Redesigning a minibinder for a LysR substrate-binding domain

The target is a LysR substrate-binding domain-containing protein from Actinomycetes.

Target sequence: MRLVHLLDDPYRAVLPKGHRLAVKRVLDLADLAGEPWVGSERPGPCLDAVLDGCAAAGFTPAYVVESEDYATAQGFVAAGLGISLIPDLGLANRHSGVVVRRVRGPEPVRSIHAAVRETSLGRPALDGLLAALRNASAG

Starting binder sequence: MEDLIELVKKELGVKEEKREGERFAVLKTKKGIKVAVTDGKLTKEMFEKHEDAPIYIFSNKEYFILN

Folding the sequences together gives this model.
């Protein structure tokens, strides 16, 4: 098996329109510590990345509702139940009732990788497929 | 994991999608190459079960500590 990094996909803060923190272009992750949180990730490495980032910022999120679908999570945020962190890829079809902000201190990130069978390495069709996936993340 | 599936559909085209539970899918691209997708850990069992899929797309690098 050969591991190939495809892209880094940073989490964005997703706030209801009119939220007091929306005046900032970039939020400190700790700014969100006191907010009610809408869950956006199933248990696993993506949720671990969010929780690890929050722990590094000094807090554990207080989830008021959990959703395992980024569109549903945005709906809850738009309804005013709380804020969320959603990876940038998951915001391609942004809900009109939310605003999206970058986060620092730290910026949680999910890394997208491909595990490639070694017997398949060097095949032009596979190389083209990998290049297409990497180029999509650059856009 | 729906966003990862949509990425593959958008960039490569997909003829067939087979879900195995809520966290694993095998996508047959229009060029015939199979791409497996998971939003959980990539396990050795998954990798060995789908030997006809040359590529597994997954999140984060904590997949499995095997050599």
């Amino acid at each position: 098996m050969r591991l190939v990094h495809l892209l880094d996909d940073p989490y964005r803060a997703v706030l209801p329109k009119g939220h007091r923190l929306a005046v900032k272009r970039v939020l400190d992750l700790a700014d969100l510590a006191g907010e009610p949180w809408v869950g956006s990730e199933r248990p696993g490495p993506c949720l671990d990345a969010v929780l690890d980032g929050c722990a590094a910022a000094g807090f554990t999120p207080a989830y008021v509702v959990e959703s395992e679908d980024y569109a549903t999570a945005q709906g809850f945020v738009a309804a005013g139940l709380g804020i969320s962190l959603i990876p940038d890829l998951g915001l391609a079809n942004r809900h009109s009732g939310v605003v999206v902000r970058r986060v620092r201190g730290p910026e949680p990130v999910r890394s997208i990788h491909a595990a490639v069978r070694e017997t398949s390495l060097g095949r032009p069709a596979l190389d083209g497929l990998l290049a297409a996936l990497r180029n999509a993340s650059a856009g | 994991m729906e966003d990862l599936i949509e990425l593959v559909k958008k960039e490569l085209g997909v003829k067939e999608e087979k879900r195995e539970g809520e966290r694993f899918a095998v996508l047959k691209t229009k060029k015939g190459i199979k791409v497996a997708v998971t939003d959980g850990k990539l396990t050795k069992e998954m990798f060995e079960k789908h030997e006809d899929a040359p590529i597994y797309i997954f999140s984060n690098k904590e997949y499995f500590i095997l050599n």

All structures and binding effects described here are computed predictions, not measurements.

The first mutant changes Glu51 to Asn in a binder loop, and predicted binding is essentially unchanged. Asn keeps the hydrogen bond from its backbone to the target's Arg117 but no longer rests against that residue, suggesting that this packing matters little. The starting design remains the baseline.

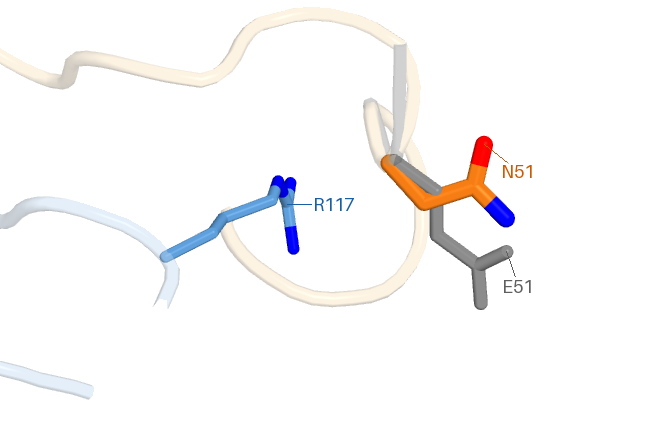
Glu51 to Asn beside target Arg117, with the old side chain gray, the new one orange and the target blue. Only one of the repeated predictions is pictured each time, with dashes for its possible hydrogen bonds; the text counts only contacts that most of the models share.

Changing Ile33 to Gln in the binder's third strand and Phe47 to Asn in its second helix leaves expected affinity about the same. Gln33 still touches target Leu129 and now hydrogen bonds to the backbone of Ala125. Asn47 trades packing against target Met1 and Arg117 for a side-chain hydrogen bond to the arginine. The polar contacts may offset the lost packing, and neither substitution is kept.

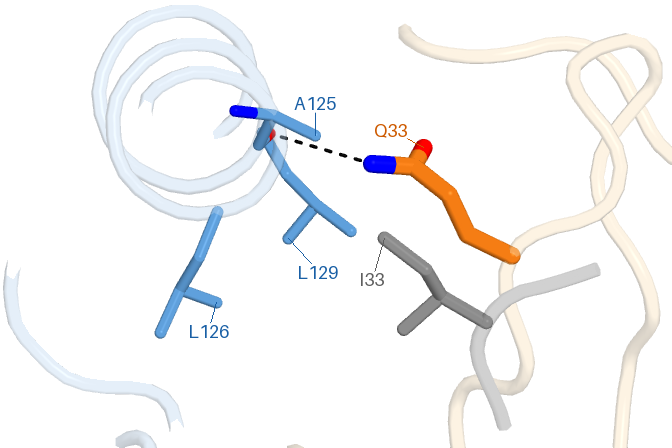
Ile33 to Gln, with target Ala125, Leu126 and Leu129.

With Tyr63 to Phe in a loop, the binder matches the baseline in silico. Either ring lies against the target's Met1 and Leu3, so the hydroxyl seems dispensable in this pose. Tyr63 stays.

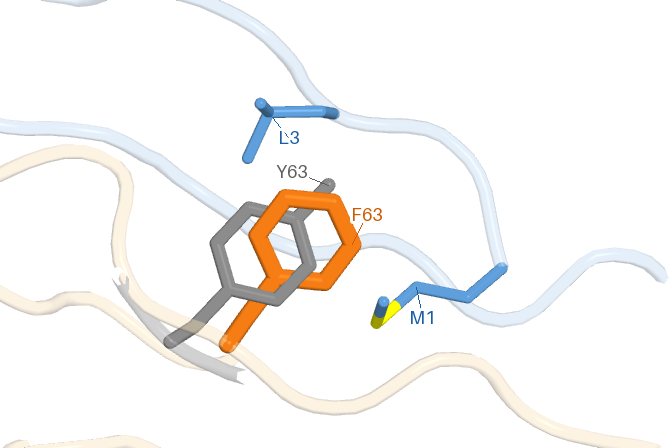
Tyr63 to Phe, next to target Met1 and Leu3.

Lys10 to Arg and Leu12 to Tyr, both in the binder's first helix, are together predicted to improve binding. Leu12 touched the target's helical Leu129 and Leu133. Tyr12 lies against Gly128 and Leu129 and hydrogen bonds to the backbone of Ala125, combining a nonpolar ring with a polar tip. Arg10 only grazes target Ala136, while Lys10 had no lasting contact. The tyrosine looks the likelier contributor, but neither is tested alone. Both enter the baseline.

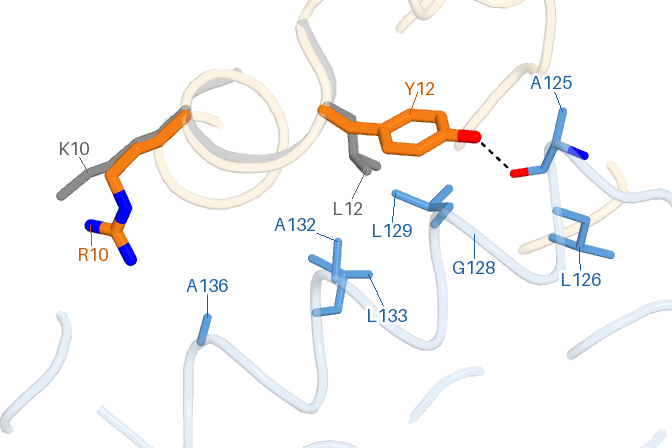
Leu12 to Tyr and Lys10 to Arg, along target Ala125, Gly128, Leu129, Leu133 and Ala136.

Lys61 to Pro, in the loop after the binder's fourth strand, is predicted to stabilize the complex. Proline keeps the contact with target His113 and adds Leu3, while the binder's neighboring Asn60 gains a hydrogen bond to the backbone of target Val109. Because proline restricts the backbone, it may hold this loop in a favorable shape. This mutant becomes the baseline.

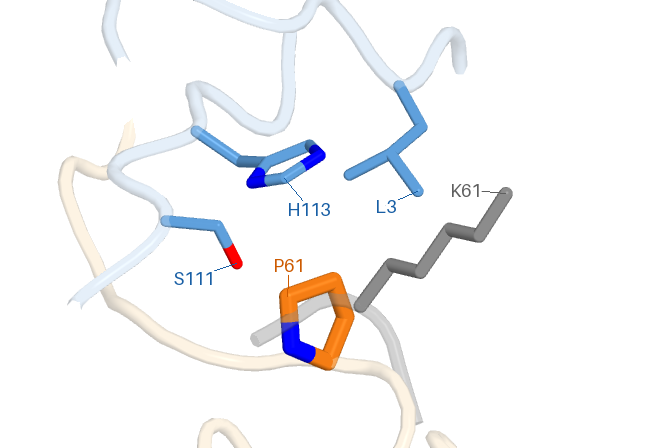
Lys61 to Pro, with target Leu3, Ser111 and His113.

In the same loop, Asn60 to Ser is expected to reduce affinity sharply. Serine preserves the contact with target Pro45 and the backbone pairing with Ser111, but loses the hydrogen bonds that the asparagine side chain made to the backbone of Val109 and Ser111. It is probably too short to replace the amide, and Asn60 stays.

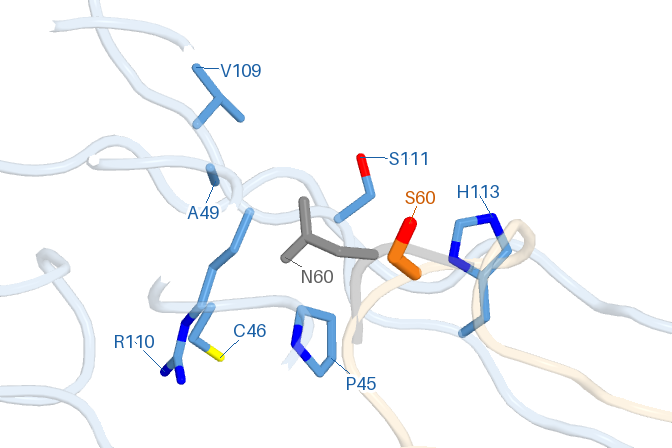
Asn60 to Ser, near target Pro45, Val109 and Ser111.

A mutant combining Glu51 to Gln, Ile55 to Ser and Leu66 to Phe badly underperforms in silico and is dropped. Ile55, on the binder's fourth strand, sat among the target's Ala114, Leu126, Leu129 and Leu130, whereas serine touches only Val116. In the loops, Gln51 bonds to target Arg117 through its side chain instead of its backbone, and Phe66 loses the leucine's contact with target Met1. A small polar residue in a hydrophobic patch is a plausible cause, though the effects cannot be separated.

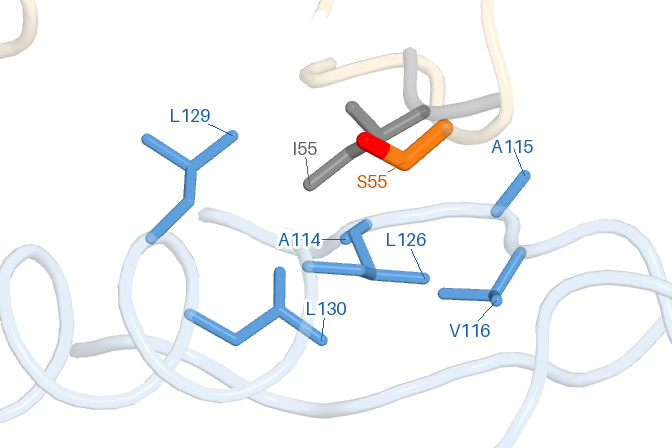
Ile55 to Ser, among target Ala114, Val116, Leu126, Leu129 and Leu130.

Pairing Glu11 to Val in the first helix with Phe58 to Leu in the fourth strand is predicted to impair binding severely. Position 11 shifts from target Ala136 to Ala132 and Leu133. Leu58 keeps the backbone pairing with target His113 but loses the ring's packing across Leu3, His113, Ala114 and Ala115. The binder's Tyr63 also lets go of target Asp48, Ala49 and Asp52. These losses may explain the result, and the baseline stands.

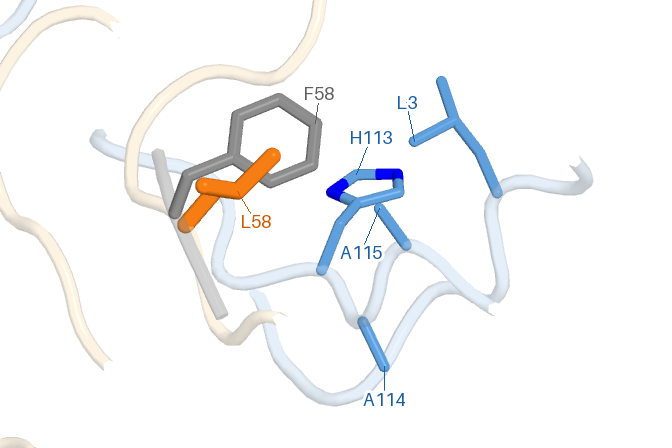
Phe58 to Leu, with target Leu3, His113, Ala114 and Ala115.

The loop substitution Pro54 to Asp is expected to give a weaker binder. Aspartate keeps the backbone pairing with target Arg117 and even adds a hydrogen bond to Ser120 and a salt bridge to Arg123. However, the binder's His50 loses its bond to Arg117, and its Ile55 loses touch with target Leu129. Proline may help position these neighbors, and it is retained.

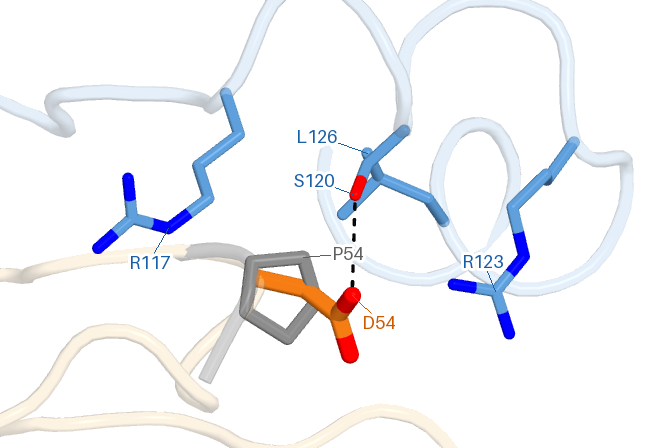
Pro54 to Asp, with target Arg117, Ser120 and Arg123.

Together, Glu11 to Val, Ile33 to Val and Ala53 to Val are expected to enhance affinity. Val11 again leaves target Ala136 for Ala132 and Leu133, a nonpolar surface that suits it. Val33 adds target Leu126 to the existing contact with Ala125, and Val53, in a loop, keeps the backbone hydrogen bond to target Arg117. The binder's Tyr12 also gains a bond to the backbone of target Leu129. A closer fit along this target helix may be responsible, but the credit belongs to the set, which is carried forward.

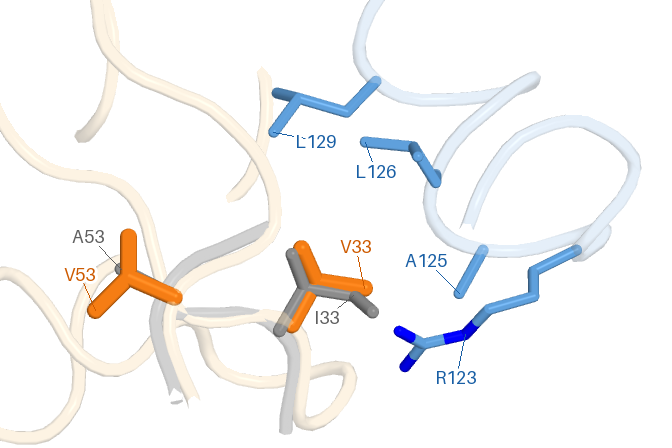
Ile33 to Val and Ala53 to Val, with target Arg123, Ala125, Leu126 and Leu129.

Ser59 to Pro, in the fourth strand, is predicted to destabilize the complex. The residue's contact moves from target Arg110 to Pro45 and Cys46, and the binder's Asn60 bonds to the backbone of target Pro45 in place of Val109. Proline may distort the end of the strand in this setting. It is not adopted.

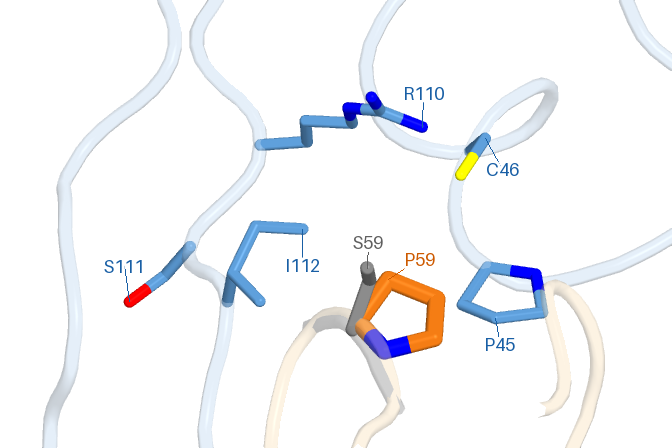
Ser59 to Pro, near target Pro45, Cys46 and Arg110.

In the first helix, Leu4 to Tyr underperforms the baseline in silico. Leucine touched only target Ile112, while tyrosine also reaches Leu89 and hydrogen bonds to Arg110. Elsewhere, some packing disappears, including that between the binder's Asn60 and target Arg110. The contacts do not clearly explain the decline. Leu4 stays.

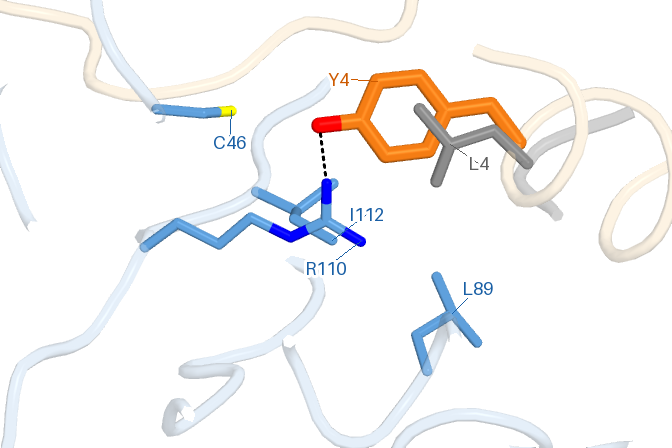
Leu4 to Tyr, with target Leu89, Arg110 and Ile112.

Combining Tyr56 to Phe, Phe58 to Leu and Ser59 to Pro in the fourth strand has little net effect on predicted binding. Phe56 loses the hydroxyl's bond to target Arg117, and Leu58 again loses the ring's packing, but their backbones still pair with target Ala115 and His113. Pro59 touches target Cys46 and this time retains Arg110. Since Leu58 and Pro59 each appeared in poorer mutants, their effects seem to depend on context in a way the contacts leave unexplained. The baseline is unchanged.

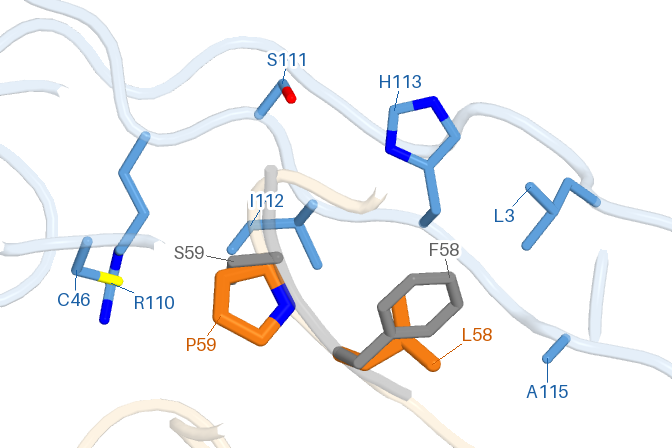
Phe58 to Leu and Ser59 to Pro, with target Leu3, Cys46, Arg110 and His113.

Glu51 to Pro with Ile55 to Val is expected to bind about as well as the baseline. Pro51 preserves the backbone hydrogen bond to target Arg117. Val55 gives up target Ala114, Leu129 and Leu130 but stays against Val116 and Leu126, suggesting that a smaller side chain is tolerated if it remains hydrophobic. Neither is carried forward.

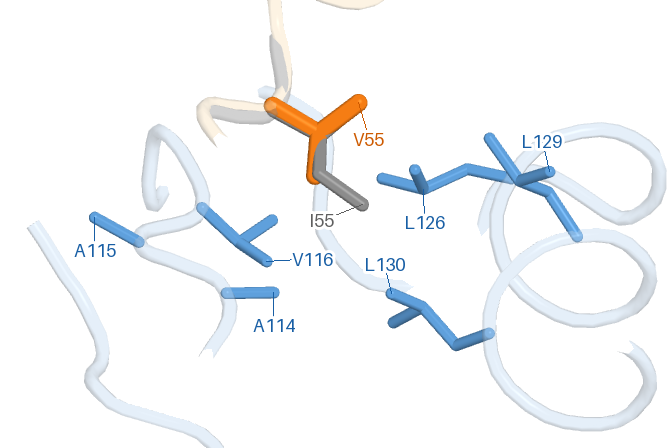
Ile55 to Val, among target Ala114, Val116, Leu126, Leu129 and Leu130.

Asp39 to Ser, in a binder loop, is predicted to destabilize the complex greatly. Aspartate only brushed the target's Arg42 and Pro45, and serine makes no lasting contact, which seems too small a difference for the result. The effect may be indirect, since the binder's Lys41 leaves target Pro45 and its Asn60 loses the bond to target Val109. Asp39 is kept.

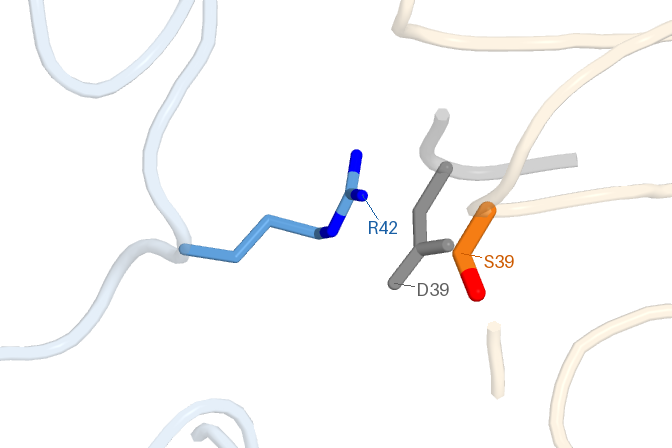
Asp39 to Ser, near target Arg42.

Returning Val53 to Ala while changing Pro54 to Leu is expected to make a much weaker binder. Both loop positions lose their backbone hydrogen bonds to target Arg117, although Leu54 settles against Ala125 and Leu126. Ala53 made its bond in earlier designs, so suspicion falls on the leucine or the combination. The pair is discarded.

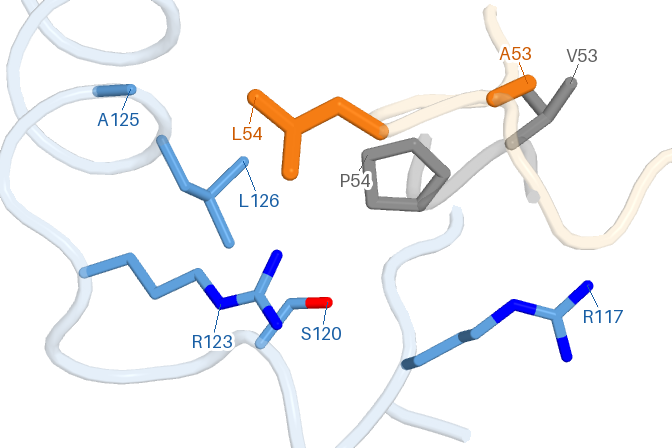
Pro54 to Leu and Val53 to Ala, with target Arg117, Ala125 and Leu126.

On its own, Val53 to Glu is predicted to impair binding heavily. Glutamate lies against target Arg117 but forms no salt bridge, and the binder's hydrogen bonds to that arginine from positions 53, 54 and 56 disappear. Despite its complementary charge, glutamate appears to disturb the loop's fit, and Val53 remains.

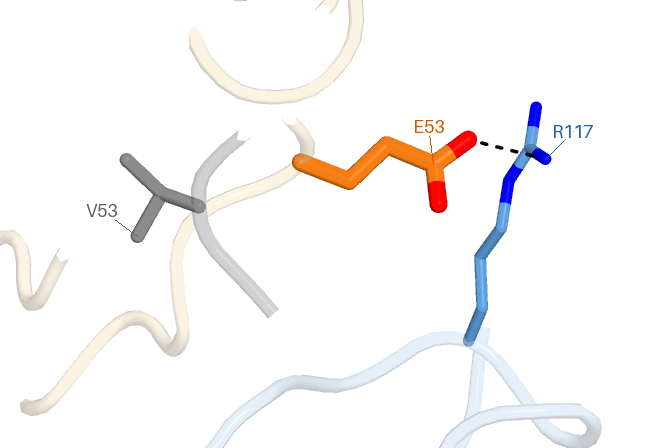
Val53 to Glu, beside target Arg117.

Asn60 to Ser, repeated on the current baseline, again underperforms in silico, plainly but by a smaller margin. Serine touches only target Pro45, losing the contact with Arg110, the side-chain bonds to Val109 and Ser111, and now the backbone pairing with Ser111 too. This supports a specific role for the asparagine, which is kept.

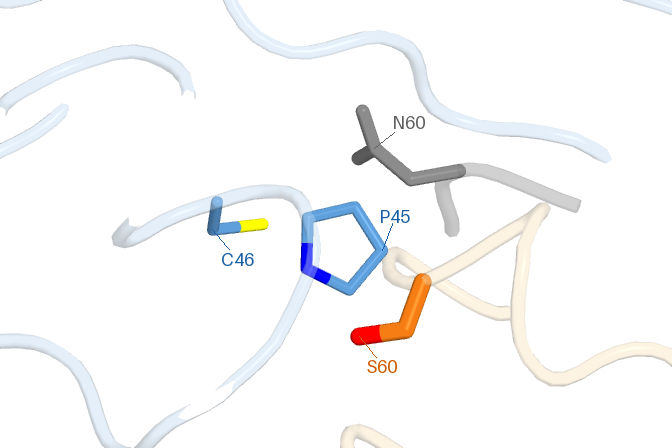
Asn60 to Ser, with the old binder laid onto the new pose near target Pro45 and Cys46.

The best design overall carries Lys10 to Arg, Glu11 to Val, Leu12 to Tyr, Ile33 to Val, Ala53 to Val and Lys61 to Pro. It far outperforms the starting binder in silico, and its interface is predicted with confidence.

Final binder sequence: MEDLIELVKRVYGVKEEKREGERFAVLKTKKGVKVAVTDGKLTKEMFEKHEDVPIYIFSNPEYFILN

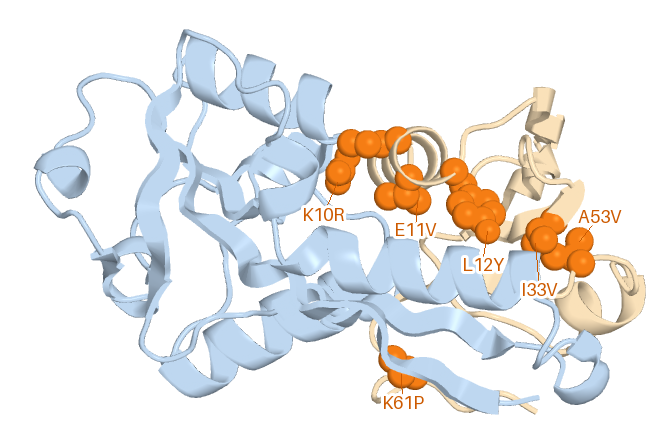
The final complex, with the target pale blue, the binder pale orange and side chains that differ from the start as orange spheres.

For this target, the predictions favor a binder that pairs its backbone with the target's Ser111, His113, Ala115 and Arg117, here through positions 60, 58, 56 and 54. At one end of this stretch, they favor Asn60, whose amide reaches the target backbone, followed by a rigid Pro61. At the other, they favor Val53 and Pro54 in a loop that presents its backbone to target Arg117. In between, binder position 55 does best with a hydrophobic side chain such as Ile or Val, and Phe is the safer choice at 58, although Leu is tolerated in one combination.

Against the target helix running from Ala125 to Leu133, the favored set is nonpolar Val11 and Val33 with Tyr12, which both packs and hydrogen bonds. Binder position 51 accepts Asn or Pro, and position 63 accepts Phe in the starting design. The predictions argue against Ser at 39 or 60, Glu at 53, Asp at 54, Tyr at 4 and Pro alone at 59, and less directly against Leu at 54 and Ser at 55. They give little reason to add a side-chain contact at the expense of the existing fit along the strand and around target Arg117.